Client: A single arginine stands among the hydrophobic strand residues of this site on the UPF0250 protein ENI98_02505, from a Gammaproteobacteria bacterium. My binder is a nanobody.

The target sequence is: MSTENTLFEFPCEFPLKVMGRHAGEFENHVRQIVARHVDEAEILESKSRPSNNGNFLSVTVIIQAQSKQQLDRIYLDLNASNAVLMTL

The starting nanobody is: QVQLVESGGGSVQAGGSLRLSCAASGSTFSSLDMGWYRQAPGKQRELVAAINFKGKSDYADFVKGRFTISRDNAKNTVYLQMNSLKPEDTAVYYCKANYGGGAYYYEDNEYWGQGTQVTVSS

The two are predicted to dock like this:
Amino acid sequence: MSTENTLFEFPCEFPLKVMGRHAGEFENHVRQIVARHVDEAEILESKSRPSNNGNFLSVTVIIQAQSKQQLDRIYLDLNASNAVLMTL
Amino acid sequence: QVQLVESGGGSVQAGGSLRLSCAASGSTFSSLDMGWYRQAPGKQRELVAAINFKGKSDYADFVKGRFTISRDNAKNTVYLQMNSLKPEDTAVYYCKANYGGGAYYYEDNEYWGQGTQVTVSS
Repeated sequence: MSTENTLFEFPCEFPLKVMGRHAGEFENHVRQIVARHVDEAEILESKSRPSNNGNFLSVTVIIQAQSKQQLDRIYLDLNASNAVLMTL
Repeated sequence: QVQLVESGGGSVQAGGSLRLSCAASGSTFSSLDMGWYRQAPGKQRELVAAINFKGKSDYADFVKGRFTISRDNAKNTVYLQMNSLKPEDTAVYYCKANYGGGAYYYEDNEYWGQGTQVTVSS
């Protein structure tokens, strides 16, 4: 039974975008959170871009998302992290 | 649709203070991540300060200790208190909003105000 409340039909490629302070471990921290909920084969790409001054890092993790419930669990953990400033 | 209107810009002497306001409409403000960006002539727009929907804030190093971001959810407004202003703070300041905390439901999740000029003379 599919959910009618999402903007996406699953499975789909979904870009999880977050921003936080550019500390050496921030990108790895984001990937570890995502990996709690996404099998390694379904993490399709991981990339990051520092801000102009280098103080902040935007991290994009592209996944093969399987359901709204999976995305909800990922965002719950991202939002609970003290290192994550924004979800985009 | 979110609409953002900045105010509070102007001209001050170095060492002075300004308070910028960004009023948001057309959305549930308590769900928004908010940020202040600035753009000086010939430069790229850069993040100055951000405050997420849970109230956590952070600052670019070049303003830390001088600027304070805050939000008033009852007034649907985010503020930037700018103290100890320097000539290099001269820029157009833009308010930005996006839905936080699981906003993957929205295709266009980036909203900008029109900008307000801040000019700091030496």

Consultant: That is the target's Arg21, numbering each chain sequentially, without an antibody scheme. All structures and outcomes here are computed estimates, and none has been measured.

At the start, the binder's Asp58 and Asp61 form salt bridges with Arg21. CDR2 also lies along the target's Leu85 strand, while CDR3 reaches Phe14 and the helix carrying Leu71 and Tyr75.

Client: What does N98K, in CDR3, do in the first round?

Consultant: It is computed to be unfavorable, so the starting design stays. Asn98 hydrogen-bonds to the backbone of the target's Thr87, whereas lysine reaches Leu88, bonding to its backbone and packing against it. The binder's Tyr105 and Tyr106 also gain contacts, but the shorter amide probably suits this strand better.

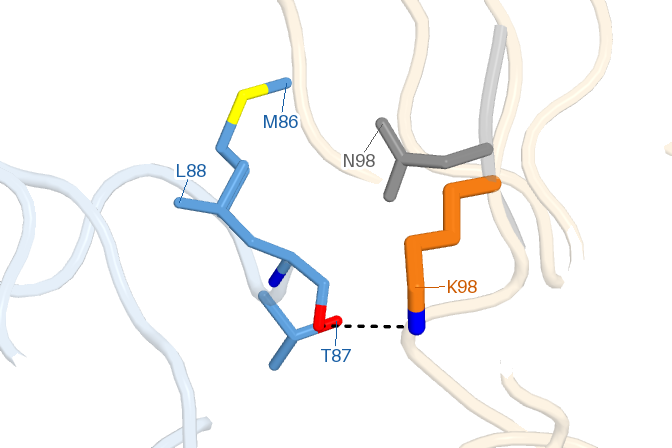
N98K near the target's Met86, Thr87 and Leu88, with the old side chain gray, the new one orange and target residues blue. Each close-up shows one of several predicted models, with close polar atoms joined by dashes; a bond that most other predictions lack is treated as absent in the text.

Client: What about D33N in CDR1, with F53M and Y59K in CDR2?

Consultant: This is expected to be a stronger binder, and all three edits carry forward. Asn33 still rests on the target's Met86 and adds a hydrogen bond to the Thr87 backbone, plausibly because an amide can donate where aspartate cannot. Met53 only grazes the target's Asn79, which phenylalanine packed against, and Lys59 keeps the backbone bond to Arg21. No single edit can take the credit.

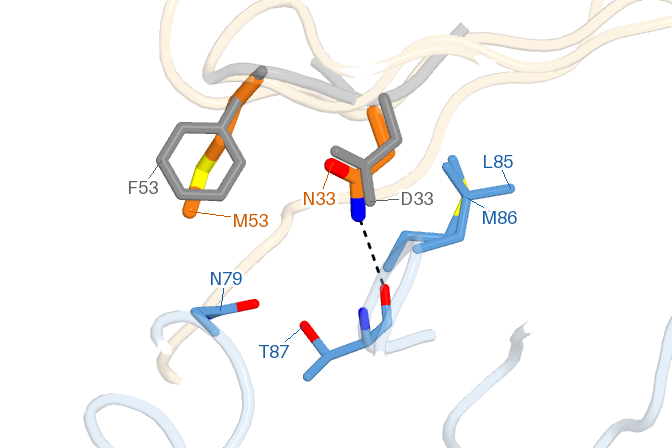
D33N and F53M beside the target's Asn79, Leu85, Met86 and Thr87.

Client: And N52D in CDR2, with G100D and Y104F in CDR3?

Consultant: Against the best design so far, the combination is computed to be unfavorable and is dropped. The binder's Asp52 gives up asparagine's bond to the Leu85 backbone and its packing on Met86. Phe104, lacking a hydroxyl, loses the bond to the target's Asp72, along with packing on Phe8 and Lys68. Asp100 gains bonds to Asn79 and Thr87, but the losses apparently outweigh them.

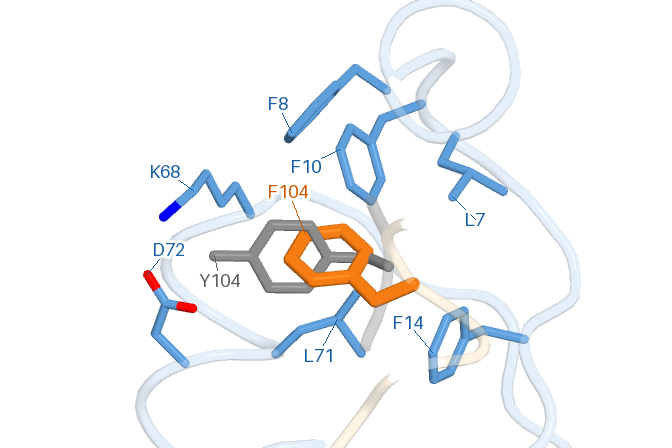
Y104F among the target's Phe8, Phe14, Lys68, Leu71 and Asp72.

Client: How does G102P fare, in CDR3?

Consultant: The edit is computed to be favorable and joins the best design so far. Glycine hardly reaches the target's Tyr75, while proline packs against Phe14, Leu71 and Tyr75. Its ring likely fills this hydrophobic patch and may stiffen the loop, outweighing the contacts that the binder's Tyr104 loses with Phe14 and Tyr105 with Lys68.

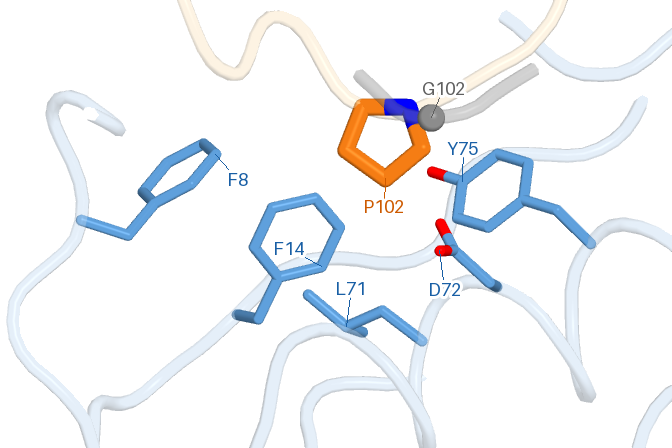
G102P facing the target's Phe8, Phe14, Leu71 and Tyr75.

Client: Suppose we add N33P in CDR1, with G100P and N109F in CDR3?

Consultant: Expect a much weaker binder, so these edits are discarded. No reliable pose emerges, leaving only the old contacts to reason from. Asn33 bonded to the target's Thr87, and the Gly100 backbone to Asn79 and Thr87, while Asn109 just brushed Leu88. Proline cannot donate hydrogen bonds and restricts the backbone, which may matter at either position.

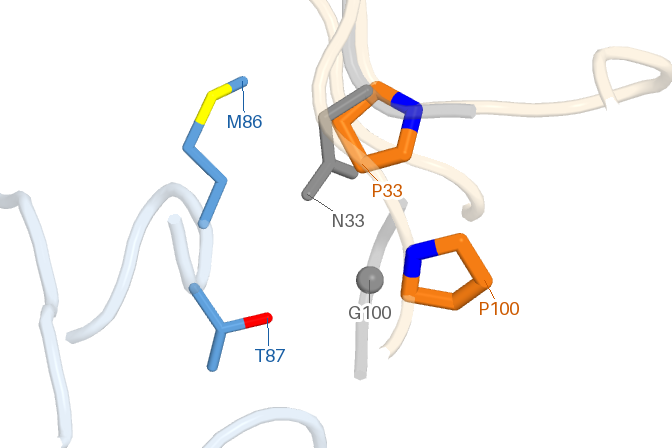
G100P and N33P laid onto the earlier design's pose, near the target's Met86 and Thr87.

Client: What happens with D58H, in CDR2?

Consultant: It is computed to be strongly unfavorable, and Asp58 stays. Histidine keeps packing on the target's Leu85 and bonds to its backbone, but loses the Arg21 salt bridge and the Phe56 contact. The binder's Asn52 also loses its bond to Leu85. A mostly neutral ring seems a poor substitute for a carboxylate beside arginine.

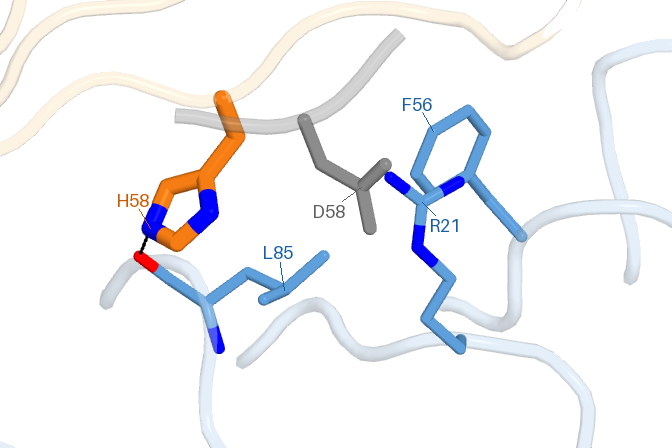
D58H with the target's Arg21, Phe56 and Leu85.

Client: And Y105H, in CDR3?

Consultant: That is computed to be about neutral, so tyrosine remains. Tyr105 lies against the target's Asn5 and Thr6. Histidine keeps only Asn5, while the binder's Tyr104 gains a backbone bond to Thr6. Packing on this loop may count for little.

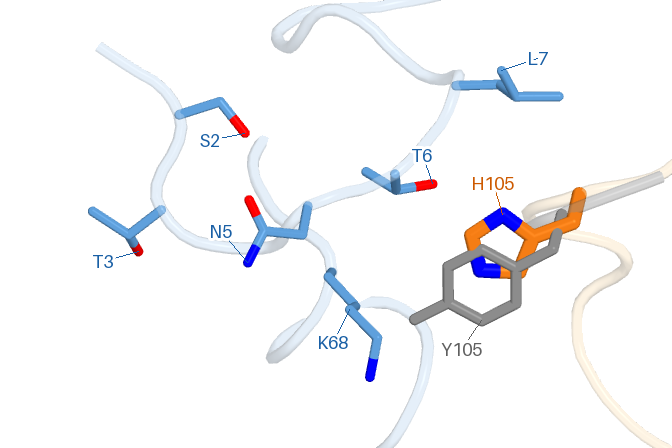
Y105H near the target's Asn5, Thr6 and Leu7.

Client: What comes of A50E and D58Y in CDR2, plus Y104I?

Consultant: The variant is expected to be a far weaker binder and is set aside. It has no trustworthy pose. Previously, Ala50 sat against the target's Met86, Asp58 paired with Arg21, and Tyr104 packed among Phe8, Lys68 and Leu71 while bonding to Asp72. Putting a charge beside methionine, removing the salt bridge or losing the aromatic ring could each hurt.

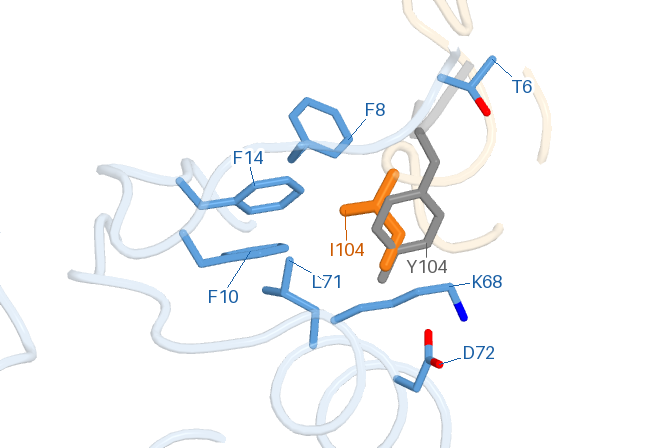
Y104I amid the target's Thr6, Phe8, Lys68, Leu71 and Asp72.

Client: How about K59W, in CDR2?

Consultant: This round's edit is computed to be unfavorable, and Lys59 stays. Either residue bonds to the target's Arg21 through its backbone, so tryptophan's bulk adds no contact of its own. The binder's framework Gln44 and Arg45 lose hold of the target's Asn52, but the contacts offer no clear explanation.

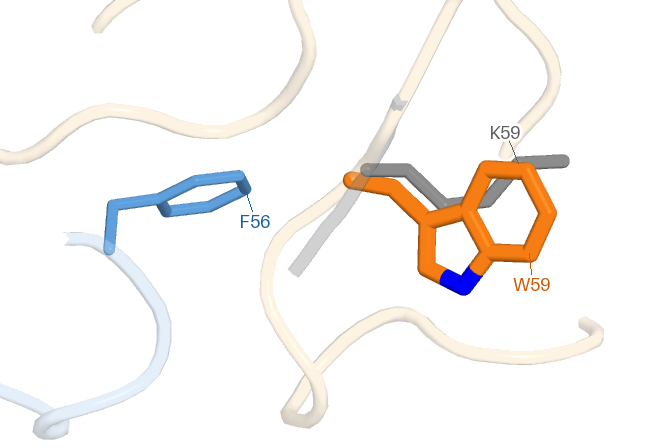
K59W near the target's Phe56.

Client: What does K56R do, also in CDR2?

Consultant: It is expected to be an equally good binder, and lysine is retained. Lys56 bonds to the backbone of the target's Asn82. Arginine does too, adding a bond to the Val84 backbone and packing on Leu85, while the binder's Gln44 loses its contact. Either long, positive side chain seems able to serve these carbonyls.

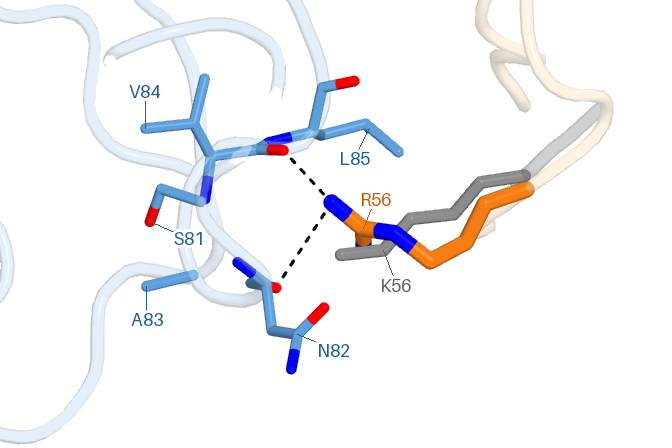
K56R beside the target's Asn82, Val84 and Leu85.

Client: And D58A?

Consultant: A much weaker binder is expected, so the edit is rejected. Alanine still packs on the target's Phe56 and Leu85, and only the Arg21 salt bridge disappears. Together with the histidine result, this suggests that the negative charge is what matters most here.

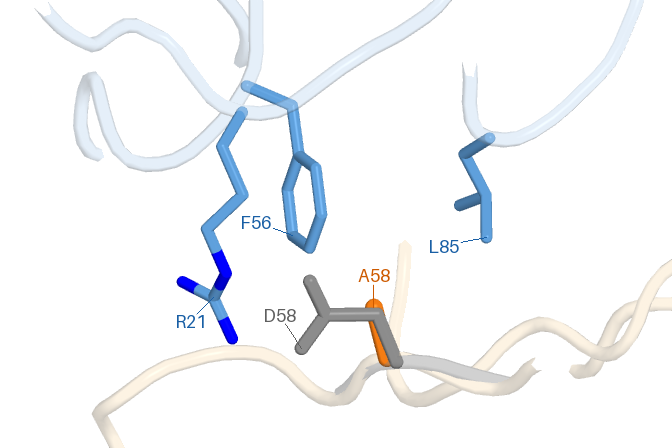
D58A facing the target's Arg21, Phe56 and Leu85.

Client: What if K56V, Y104S and Y105I go in together?

Consultant: They are computed to be strongly unfavorable, and none is kept. Val56 cannot make lysine's bond to the target's Asn82. Ser104 merely brushes Tyr75, surrendering tyrosine's packing and its bonds to Leu7, Lys68 and Asp72. Ile105 moves from Asn5 and Thr6 onto Phe8, Phe14 and Leu71. That suggests a rearranged CDR3 that fails to replace Tyr104, though the blame cannot be divided.

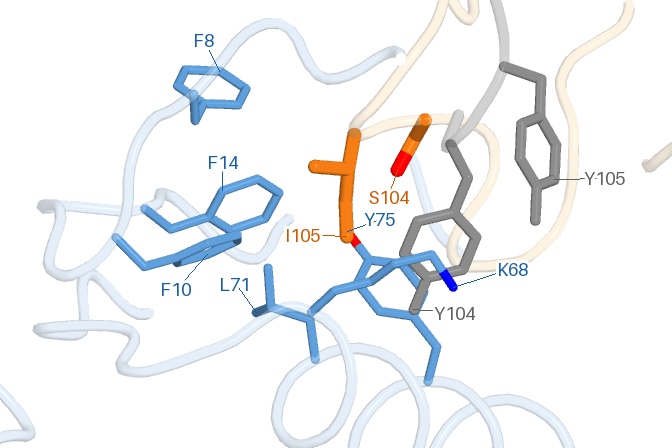
Y104S and Y105I, with the old binder laid onto the new pose, near the target's Phe8, Phe14, Leu71 and Tyr75.

Client: What about Y105G alone?

Consultant: The edit is computed to be roughly neutral, leaving the best design so far unchanged. Glycine gives up the packing on the target's Asn5 and Thr6, staying only loosely near Thr6 and Leu7. As with histidine, the inference is that this side chain contributes little.

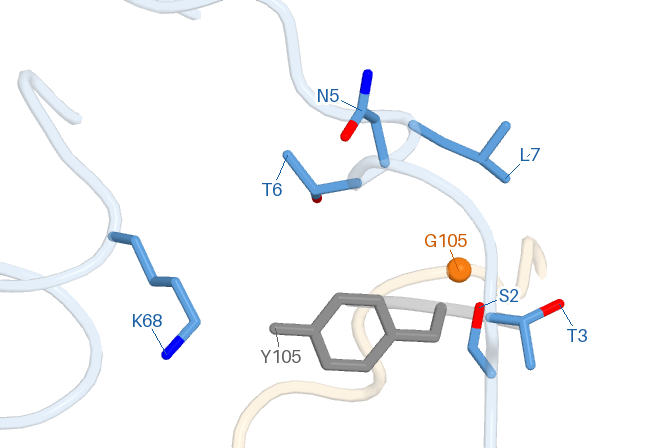
Y105G by the target's Asn5, Thr6 and Leu7.

Client: And M53F, returning to the starting residue?

Consultant: This is expected to be a stronger binder and becomes the best design so far. Methionine scarcely meets the target's Asn79, whereas phenylalanine packs against it, perhaps because a flat ring covers the amide better. The second round's gain therefore probably came from D33N, Y59K or both.

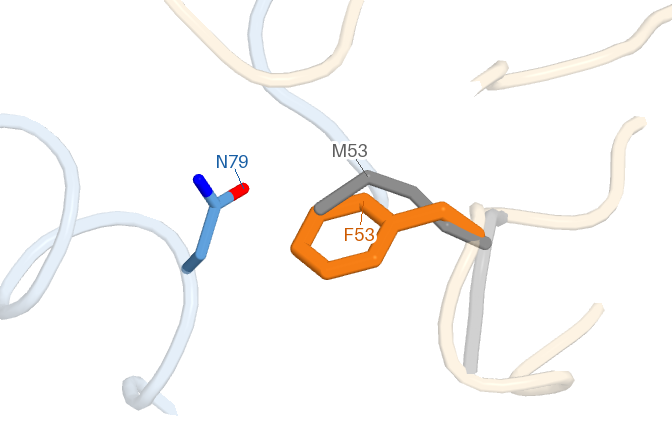
M53F next to the target's Asn79.

Client: How does K56R fare with Phe53 in place?

Consultant: Again it is computed to be about neutral, and Lys56 stays. Lysine here already bonds to the backbones of the target's Asn82 and Val84. Arginine matches that and adds packing on Leu85, with no evident benefit.

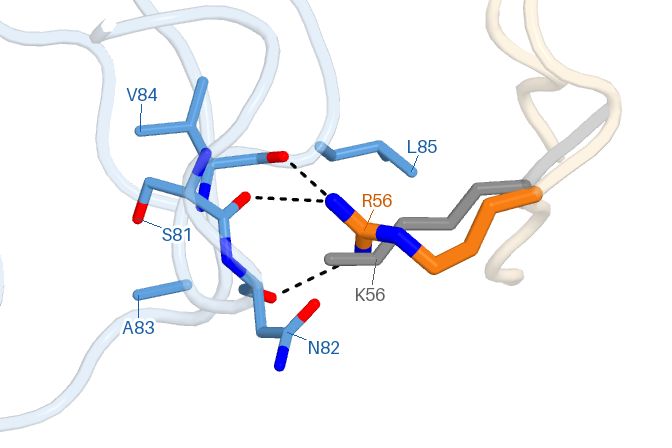
K56R alongside the target's Asn82, Val84 and Leu85.

Client: What does N33Y do, in CDR1?

Consultant: It is computed to be strongly unfavorable, so Asn33 remains. Tyrosine bonds to the target's Asn79 and packs along Leu85, Met86 and Thr87, but loses the bond to the Thr87 backbone. The binder's Asn52 also loses its hold on Leu85 and Met86, and Ala50 shifts from Met86 to Leu85. The bulky ring probably crowds its neighbors off their places on the strand.

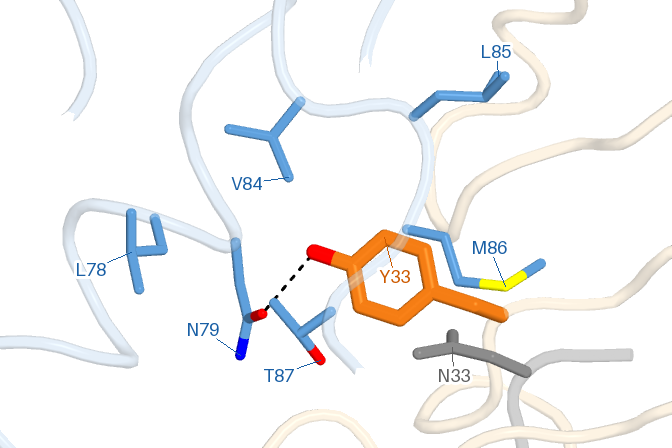
N33Y against the target's Asn79, Leu85, Met86 and Thr87.

Client: Which design is best overall?

Consultant: The one carrying D33N, Y59K and G102P, with Phe53 restored. It has a confidently predicted interface and is expected to be a much stronger binder than the start.

Its sequence is: QVQLVESGGGSVQAGGSLRLSCAASGSTFSSLNMGWYRQAPGKQRELVAAINFKGKSDKADFVKGRFTISRDNAKNTVYLQMNSLKPEDTAVYYCKANYGGPAYYYEDNEYWGQGTQVTVSS

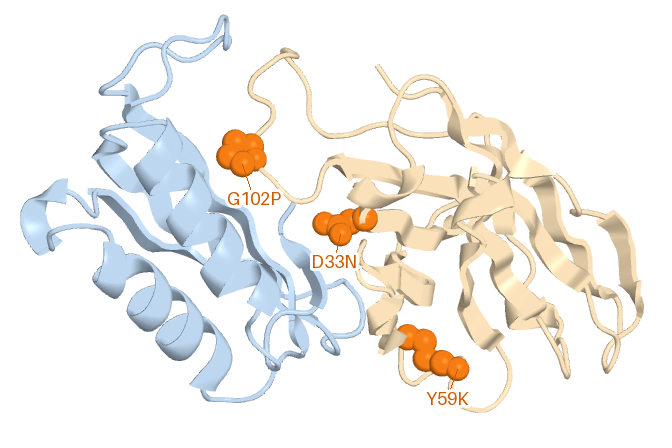
The final complex, with the target pale blue, the binder pale orange and side chains that differ from the start as orange spheres.

Client: So what does this target want from a binder?

Consultant: The predictions favor aspartate at binder position 58, joining Asp61 against the target's Arg21. Along the Leu85 to Leu88 stretch, they favor compact hydrogen-bonding side chains: the binder's Asn33, Asn52 and Asn98. They also favor Pro102 on the hydrophobic patch, Phe53 against the target's Asn79, and lysine or arginine at 56. Tyr104 appears important for both ring and hydroxyl, although it and the binder's Asn52 change only alongside other edits. Position 105 is tolerant.

The predictions argue against removing the charge at 58, placing a bulky ring at 33, or using lysine at 98 or tryptophan at 59. More tentatively, they discourage proline at 33 or 100, where the binder hydrogen-bonds to the target's strand.